Recognition of a YjbF family lipoprotein by a helical minibinder

A surface that mixes exposed hydrocarbon with polar groups poses a double problem: a partner must cover the nonpolar side chains while replacing the hydrogen bonds to water that any buried polar group gives up. The target here, a YjbF family lipoprotein from Rhodobacterales, presents such a surface across its strands, loops and helices. All structures are models, and every effect on binding comes from a computed interface score rather than from measurement.

The target sequence is: MGTVLAMTVMRRLGLATLLAGLLSACTNAPVDTSINSVLLSSLRTIGSSLTPAEPQPRPVVSRAQVEQADVPLILIDVEISGDQATAIRFGQNRNADTWITLNGVTVTLKEGALFSTRGLGPDLLSATTDGLEQALPARRAARYGRDLRYIAGDESIRRERFFCELVPEGAEARVVLQMRHSTTRMRESCYELEGPRNFTNLYWVGSDGMVWDSRQWVGETVGYLRIQRLHR

The starting design, a minibinder of 86 residues in four helices, is: ESSESKTLALLFKLGGFSPENLEEIYKYFLFQLNVASGGKDKKLVMKQFVKMMENMYDAIDNEEDKRIFEELFDKFLKEFKKELNQ

Backbone model:
């Protein structure tokens, strides 16, 4: 009757108290619209109580912080304005990775090649990447067409067609946020078929096909993005 | 509602909700808080993240995704309360 019964009773009382607490939490689980309404109201109340601050200087990101986060990260830099933001990989559709900043700007990359942007203003609606997306991870020379599509001022689709040559330019060590990568520099030179536009993209591609660093054309208003892979 | 907010909601709808996506978003939120250089920067990060979560919630169209979202929301509230006490 002594120690064994007392221990059994104590565990049953402790378990019953724990279960009662869990059952109360479970019965308060958001299974009706009033609970969901409270959740949404809480988000809006929190959001409205936070006053937007003045524009802040670009954050200084360290290798230690990136390693601690341990998620795929890129750094996007708009060359003309110097605007800079990190982005997380959020969506994957076939071989396309969509990266999003906290402010809602996205870039979509196919094997590191820029496919589209959203939220940059005059965005790259889409770009063909056939040829490029196969040759780039292989660090192989190639020739192909690229069609770049934009939304014009009258909301029609404007198409710019290019002939492009991709060439390997040799080995180059590349430092991205204090981490050194052995890469092959790849140059993509594109010439408009029926117009005066030319652009040149650069890619620094590792032996495993990862594009660790790149400089890629968006369009005449945005210009070039620098895109650096901060973490796998 | 801004065009950025509609773009976010569309991205979450197209990308789907999964435990892996939400865990990476949570880690990214912690990363952004860690990079913030002061209290004002952290409040901006929180406001942007709250807007992202509001857009995610508005995009939810099934019970399983609502449950997954609520688990992420609980993690967010814990961190938000911690920052308010500083």
């Amino acid at each position: 009757m002594g120690t064994v019964l007392a221990m059994t009773v104590m565990r049953r009382l402790g378990l019953a108290t724990l279960l009662a607490g869990l059952l109360s939490a479970c019965t308060n689980a958001p299974v009706d619209t009033s609970i969901n309404s409270v959740l949404l109201s809480s988000l809006r109340t929190i959001g409205s109580s936070l006053t937007p601050a003045e524009p802040q200087p670009r954050p200084v990101v360290s290798r230690a912080q990136v390693e601690q986060a341990d998620v795929p990260l890129i750094l996007i830099d708009v060359e003309i304005s110097g605007d800079q933001a990190t982005a997380i990989r959020f969506g994957q559709n076939r071989n396309a990775d969509t990266w999003i900043t906290l402010n809602g700007v996205t870039v979509t990359l196919k094997e590191g090649a820029l496919f589209s942007t959203r939220g940059l203003g005059p965005d790259l609606l889409s770009a063909t990447t056939d040829g490029l997306e196969q040759a780039l991870p292989a660090r192989r020379a190639a020739r192909y067409g690229r069609d770049l599509r934009y939304i014009a001022g009258d909301e029609s689709i404007r198409r710019e067609r290019f002939f492009c040559e991709l060439v390997p330019e040799g080995a180059e060590a590349r430092v991205v946020l204090q981490m050194r990568h052995s890469t092959t520099r790849m140059r993509e030179s594109c010439y408009e078929l029926e117009g005066p536009r030319n652009f040149t993209n650069l890619y620094w591609v590792g032996s495993d096909g990862m594009v660790w660093d790149s400089r890629q054309w968006v369009g005449e208003t945005v210009g070039y993005l620098r895109i650096q892979r901060l973490h796998r | 509602e801004s065009s950025e907010s509609k773009t976010l909601a569309l991205l979450f709808k197209l990308g789907g909700f999964s435990p892996e996506n939400l865990e990476e978003i949570y880690k990214y939120f912690l990363f952004q808080l860690n990079v913030a250089s002061g209290g004002k920067d952290k409040k901006l990060v929180m406001k942007q993240f709250v807007k992202m979560m509001e857009n995610m919630y508005d995009a939810i169209d099934n019970e399983e995704d609502k449950r997954i979202f609520e688990e992420l929301f609980d993690k967010f509230l814990k961190e938000f309360k911690k920052e308010l006490n500083q």

Each variant is built on and compared with the reference, the best design so far. Substitutions are always in the binder.

With E24N and V35Y, both in helix 2, predicted binding is weaker. Asparagine keeps the glutamate's contact with target V71, but tyrosine leaves the valine's partners, target P59 and V61, for Q65. The binder shifts, and its N34 loses hydrogen bonds to target Q65 and Q68. The ring may be too bulky here, although E24N could also be responsible.

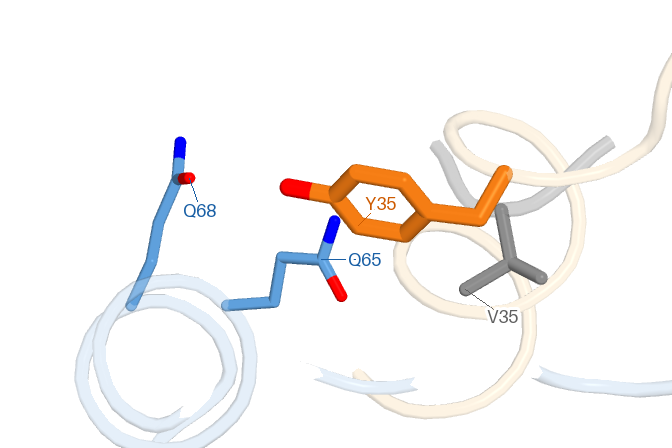
V35Y near target Q65 and Q68, with the old binder laid onto the new pose, the old side chain gray, the new one orange and target residues blue. Here and below, any dashes link polar atoms that lie close in one sampled model; a bond that most other predictions lack is treated as absent in the text.

E54K, in helix 3, leaves computed binding about the same. The charge reversal removes a salt bridge to target R44, the lysine finds no stable partner, and the binder sits differently. The ion pair seems dispensable, or the new arrangement compensates for it. The reference stands.

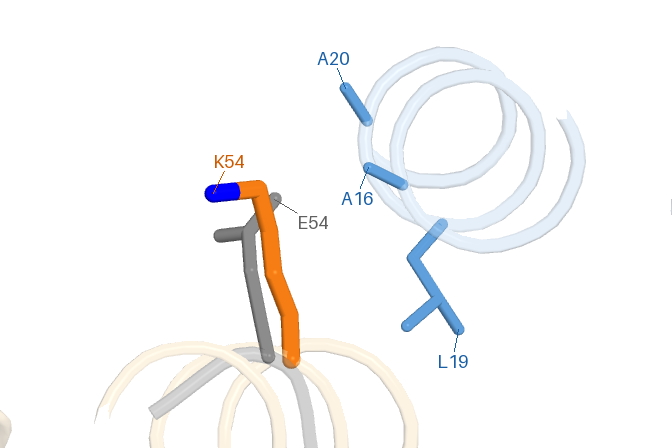
E54K with target A16, L19 and A20, the old binder overlaid on the new pose.

D41Q, also in helix 3, gives a predicted gain and is carried forward. Aspartate lies against target Q56, whereas the longer, neutral glutamine meets P57. As the binder shifts, its N21 gains a hydrogen bond to the backbone of target F90 and its M52 reaches target I100, while some hydrogen bonds elsewhere disappear. The benefit may owe more to this repositioning than to the glutamine's own contact.

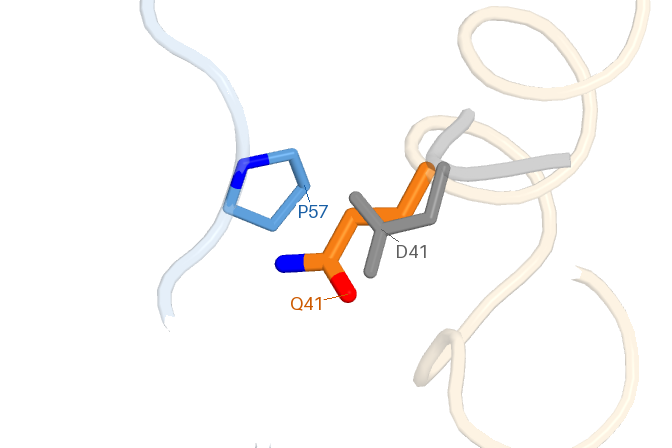
D41Q beside target P57, the old binder overlaid on the new pose.

Combining V35H with M56D brings a large predicted loss. In the reference, V35 touches target Q65 and M56 rests on target F90; the variant cannot be placed reliably. A carboxylate is a poor replacement for methionine against an aromatic ring, which suggests one cause, but the histidine may share the blame.

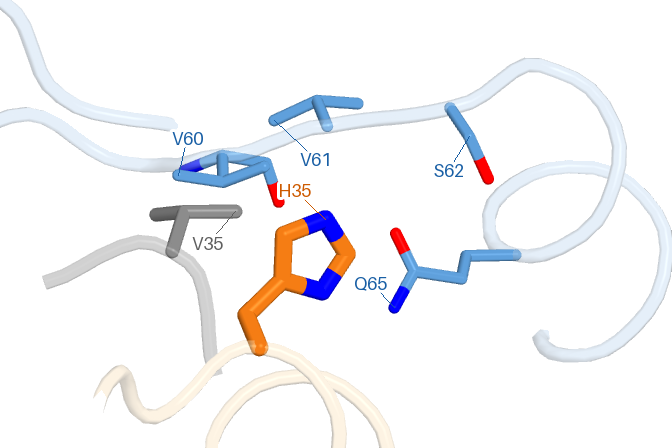
V35H with target V60, V61, S62 and Q65.

L77V, in helix 4, makes little difference to predicted binding and is not kept. Neither side chain holds a lasting contact with the target, so the smaller one presumably has little to lose in this pose.

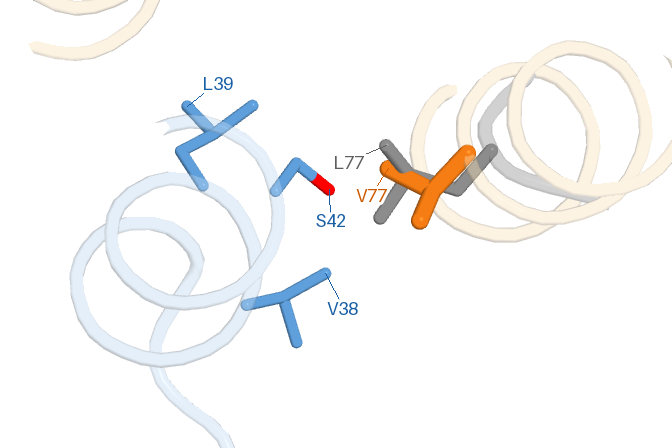
L77V with target V38, L39 and S42, the old binder overlaid on the new pose.

The G15H variant is predicted to bind more tightly and becomes the reference. Glycine at this helix 1 position has no side chain to offer. Histidine reaches target G91, Q92, N93 and T98, forming hydrogen bonds to T98 and the backbone of N93. The imidazole probably suits this polar stretch of strand because it both covers surface and satisfies polar groups there.

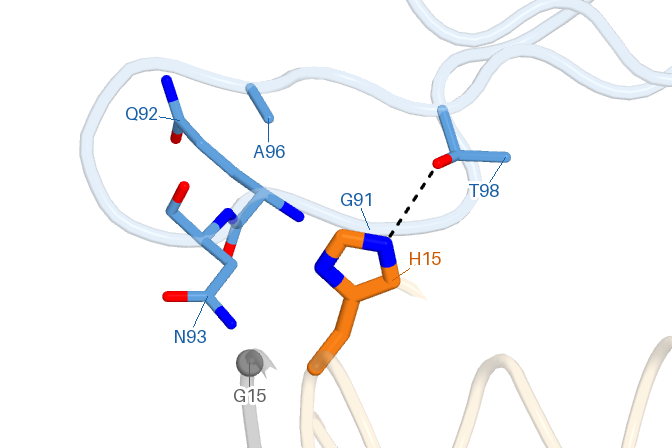
G15H among target G91, Q92, N93, A96 and T98.

With Q41I and D74Y, computed binding goes down sharply. Q41 lies against target Q56 in the current reference, and isoleucine loses that contact. In helix 4, tyrosine replaces an unengaged aspartate but only grazes target L15. Both add hydrophobic surface that finds little to cover, though the contacts do not explain so large a loss.

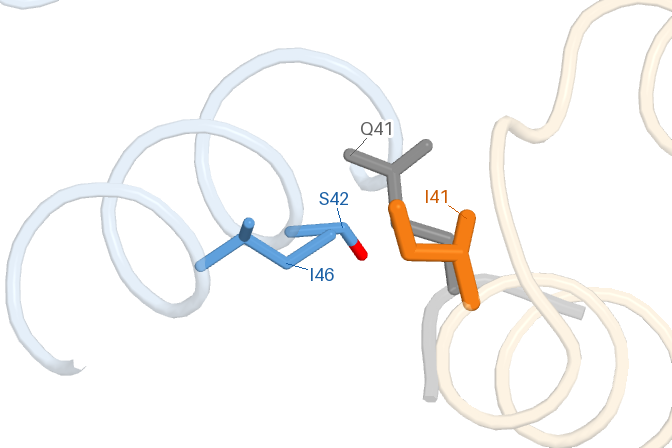
Q41I with target S42 and I46, the old binder overlaid on the new pose.

I25F, in helix 2, is about level with the reference by the score and is set aside. Isoleucine touches target F90, and phenylalanine extends to I88 and I100 as well. Other contacts rearrange, with binder L11 leaving target T98, so gains and losses may cancel.

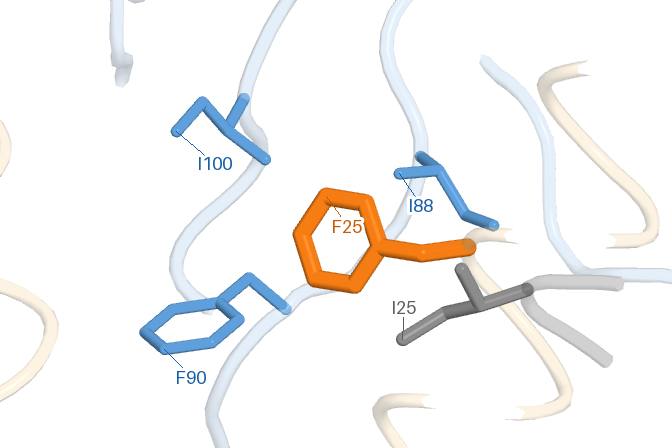
I25F with target I88, F90 and I100.

The variant bearing E24I, M46I, E54M and F73V is far inferior by the score. Binder residue 24 moves from target V71 and P72 to I88, and residue 46 from target I46 to L22, L23 and C26. M54 adds target R12, L15 and A16 to the glutamate's contact with L19, while V73 newly meets target L15 and L19. Binder N21 loses its hydrogen bond to target F90. New nonpolar contacts evidently do not ensure a predicted gain, and no single substitution can be blamed.

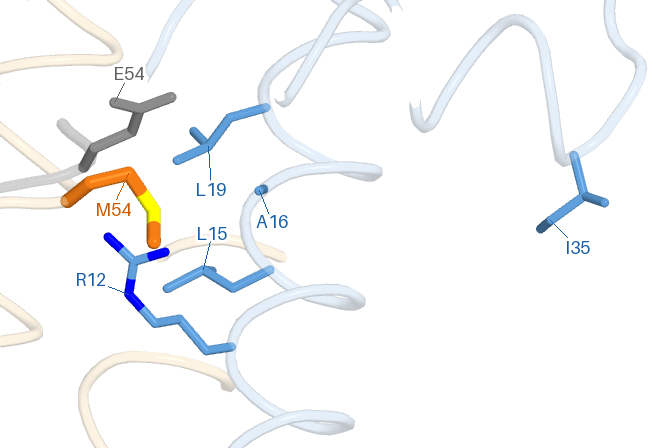
E54M with target R12, L15, A16, L19 and I35.

F69V with F73L produces a predicted loss. Neither helix 4 position engages the target consistently before or after, so direct contacts offer no explanation. Removing the rings may alter the binder's own packing, which could account for its L11 leaving target T98 and its Y28 leaving target L102.

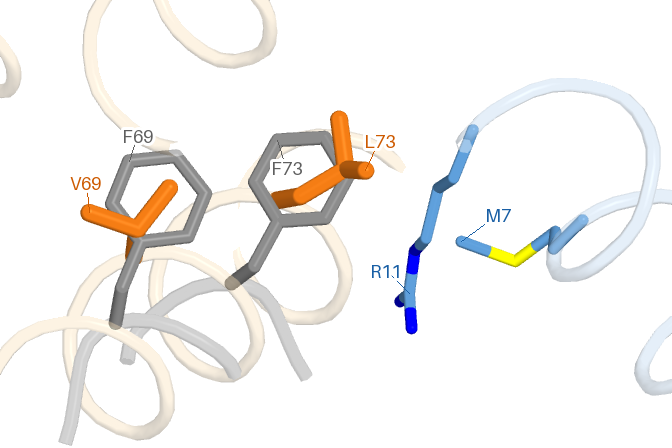
F73L and F69V with target M7 and R11, the old binder overlaid on the new pose.

Predicted binding is much weaker with F31S and M46I, and the model yields no dependable complex. In the reference, M46 touches target I46, while F31 of helix 2 nestles among target V61, Q65, V66, A69, L73 and T86. Small, polar serine cannot fill this largely nonpolar pocket, a likely cause even though M46I may contribute.

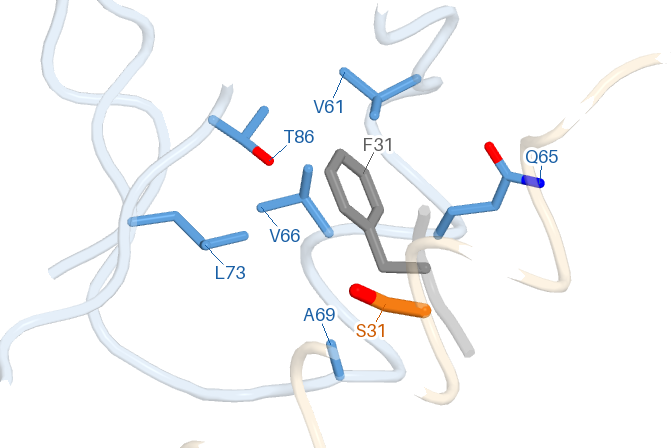
F31S among target V61, Q65, V66, A69, L73 and T86.

Computed binding goes up with V35I, G39K, Q48K and E54N, and all four enter the reference. Residue 35 trades target P59 and V61 for Q65. K48 keeps the glutamine's contacts with target loop residues L102 and N103 and adds a hydrogen bond to N103, as suits a hydrocarbon stem with a polar tip. K39, like the glycine before it, only brushes the target, and N54 draws back from target L19. Binder F73 and L77 now reach target L15 and L18, respectively. The credit cannot be divided among the substitutions.

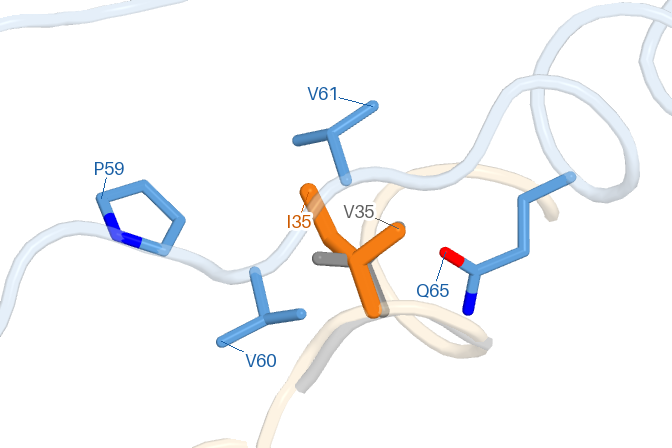
V35I with target P59, V60, V61 and Q65, the old binder overlaid on the new pose.

Together, F31N, N34Q, K43L and L77W cause a large predicted loss and leave the binder's placement uncertain. In the reference, N34 skims target Q65 and Q68, K43 meets target C26, and L77 lies on target L18 and L22. A polar residue again replaces F31 in its pocket, which is a plausible cause, but the bulky tryptophan or the other changes could also matter.

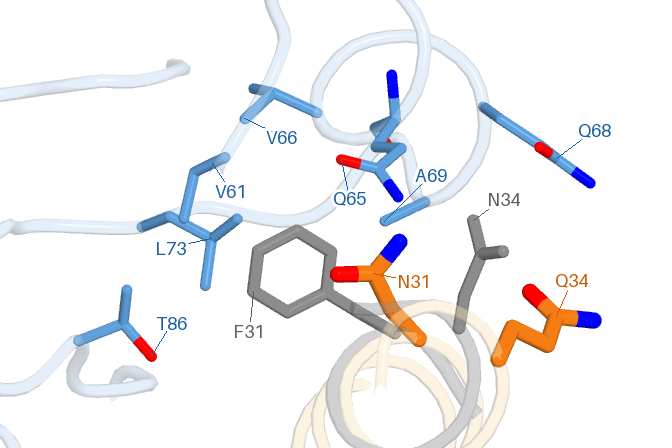
F31N and N34Q near target V61, Q65, Q68 and L73, the variant overlaid on the earlier design's pose.

The variant with E1M and E24D is superior by the score and becomes the reference. The terminal residue has no settled target contact in either form. The shorter aspartate retains target V71 and exchanges P72 for I88. It may let helix 2 seat better against the strand, although the pair does not isolate that effect.

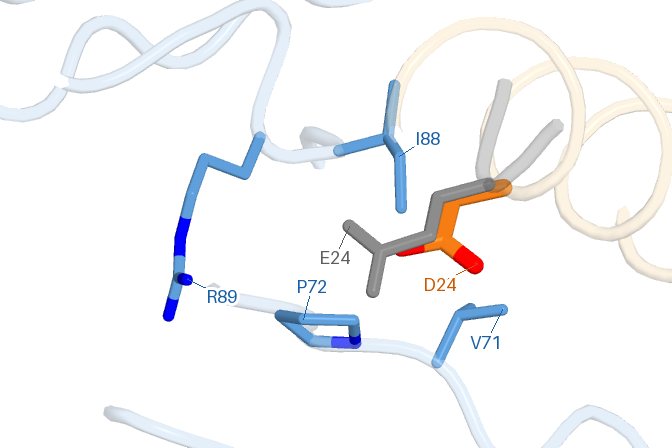
E24D with target V71, P72, I88 and R89.

With Y28P and L77I, the binder is predicted to bind far more weakly, and no reliable arrangement emerges. Y28 in the reference covers target L73, T86, A87 and I88 and hydrogen-bonds to both the side chain and backbone of T86. Proline can reproduce little of this and tends to break helices. It is a likelier culprit than the conservative L77I, at a position facing target L18 and L22.

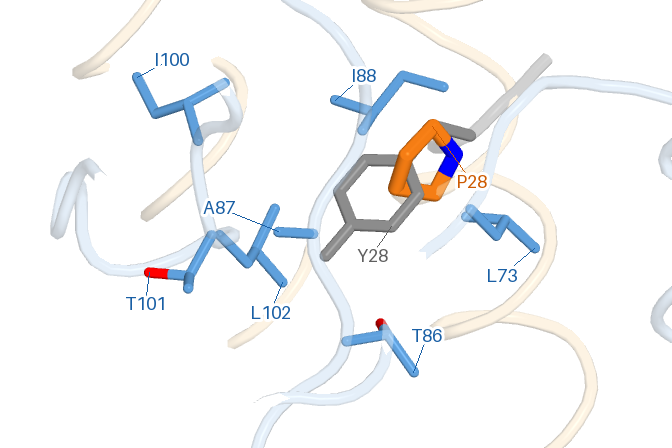
Y28P near target L73, T86, A87 and I88, the variant overlaid on the earlier design's pose.

S2T with L11I lowers computed binding. Residue 2 has no steady partner either way. Isoleucine keeps the leucine's contacts with target F90 and T98 and adds T106, but binder H15 no longer packs against target T98, binder I25 leaves target I88, and binder E63 loses its salt bridge to target R11. Branching close to the backbone may disturb the fit of helix 1, though L11I is not tested alone.

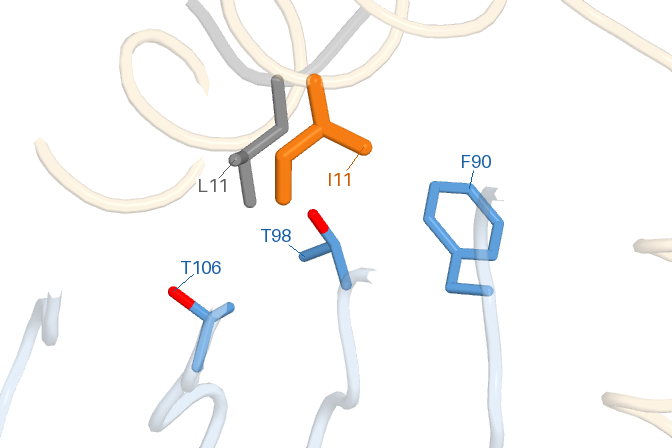
L11I with target F90, T98 and T106.

The best design overall carries E1M, G15H, E24D, V35I, G39K, D41Q, Q48K and E54N. Its predicted binding is far stronger than that of the start, and its interface is modelled with confidence.

Its sequence is: MSSESKTLALLFKLHGFSPENLEDIYKYFLFQLNIASGKKQKKLVMKKFVKMMNNMYDAIDNEEDKRIFEELFDKFLKEFKKELNQ

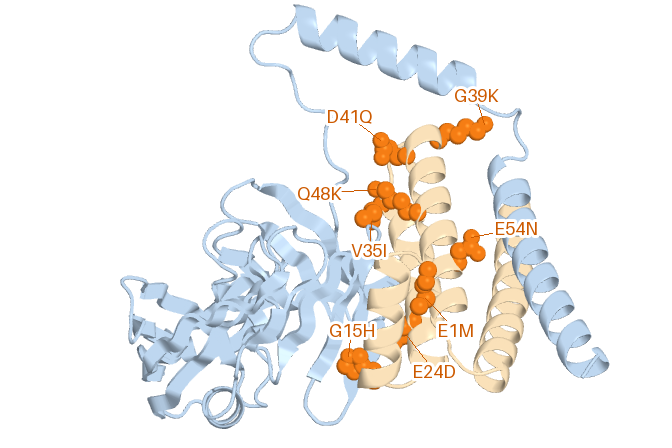
The whole final complex, with the target pale blue, the binder pale orange and side chains that differ from the start as orange spheres.

The predictions favor a binder anchored by aromatic side chains on helix 2: F31 in the pocket around target V61, V66 and L73, and Y28 hydrogen-bonded to target T86. Nonpolar L8, L11, F12 and M56 gather around target F90, V45 and M52 cover target L102, and F73, L77 and F80 line the leucine-rich target helix from L15 to C26.

Around this core they favor polar residues: histidine at binder position 15 for target T98 and the nearby backbone, and glutamine at 41, each supported by a single substitution. Aspartate at 24, isoleucine at 35 and lysine at 48 are supported only in combination. The changes to avoid, all inferred from combined substitutions, are small polar residues at 31, proline at 28, a carboxylate at 56, rings at 35, smaller side chains at 73, and hydrophobic groups with nothing to cover.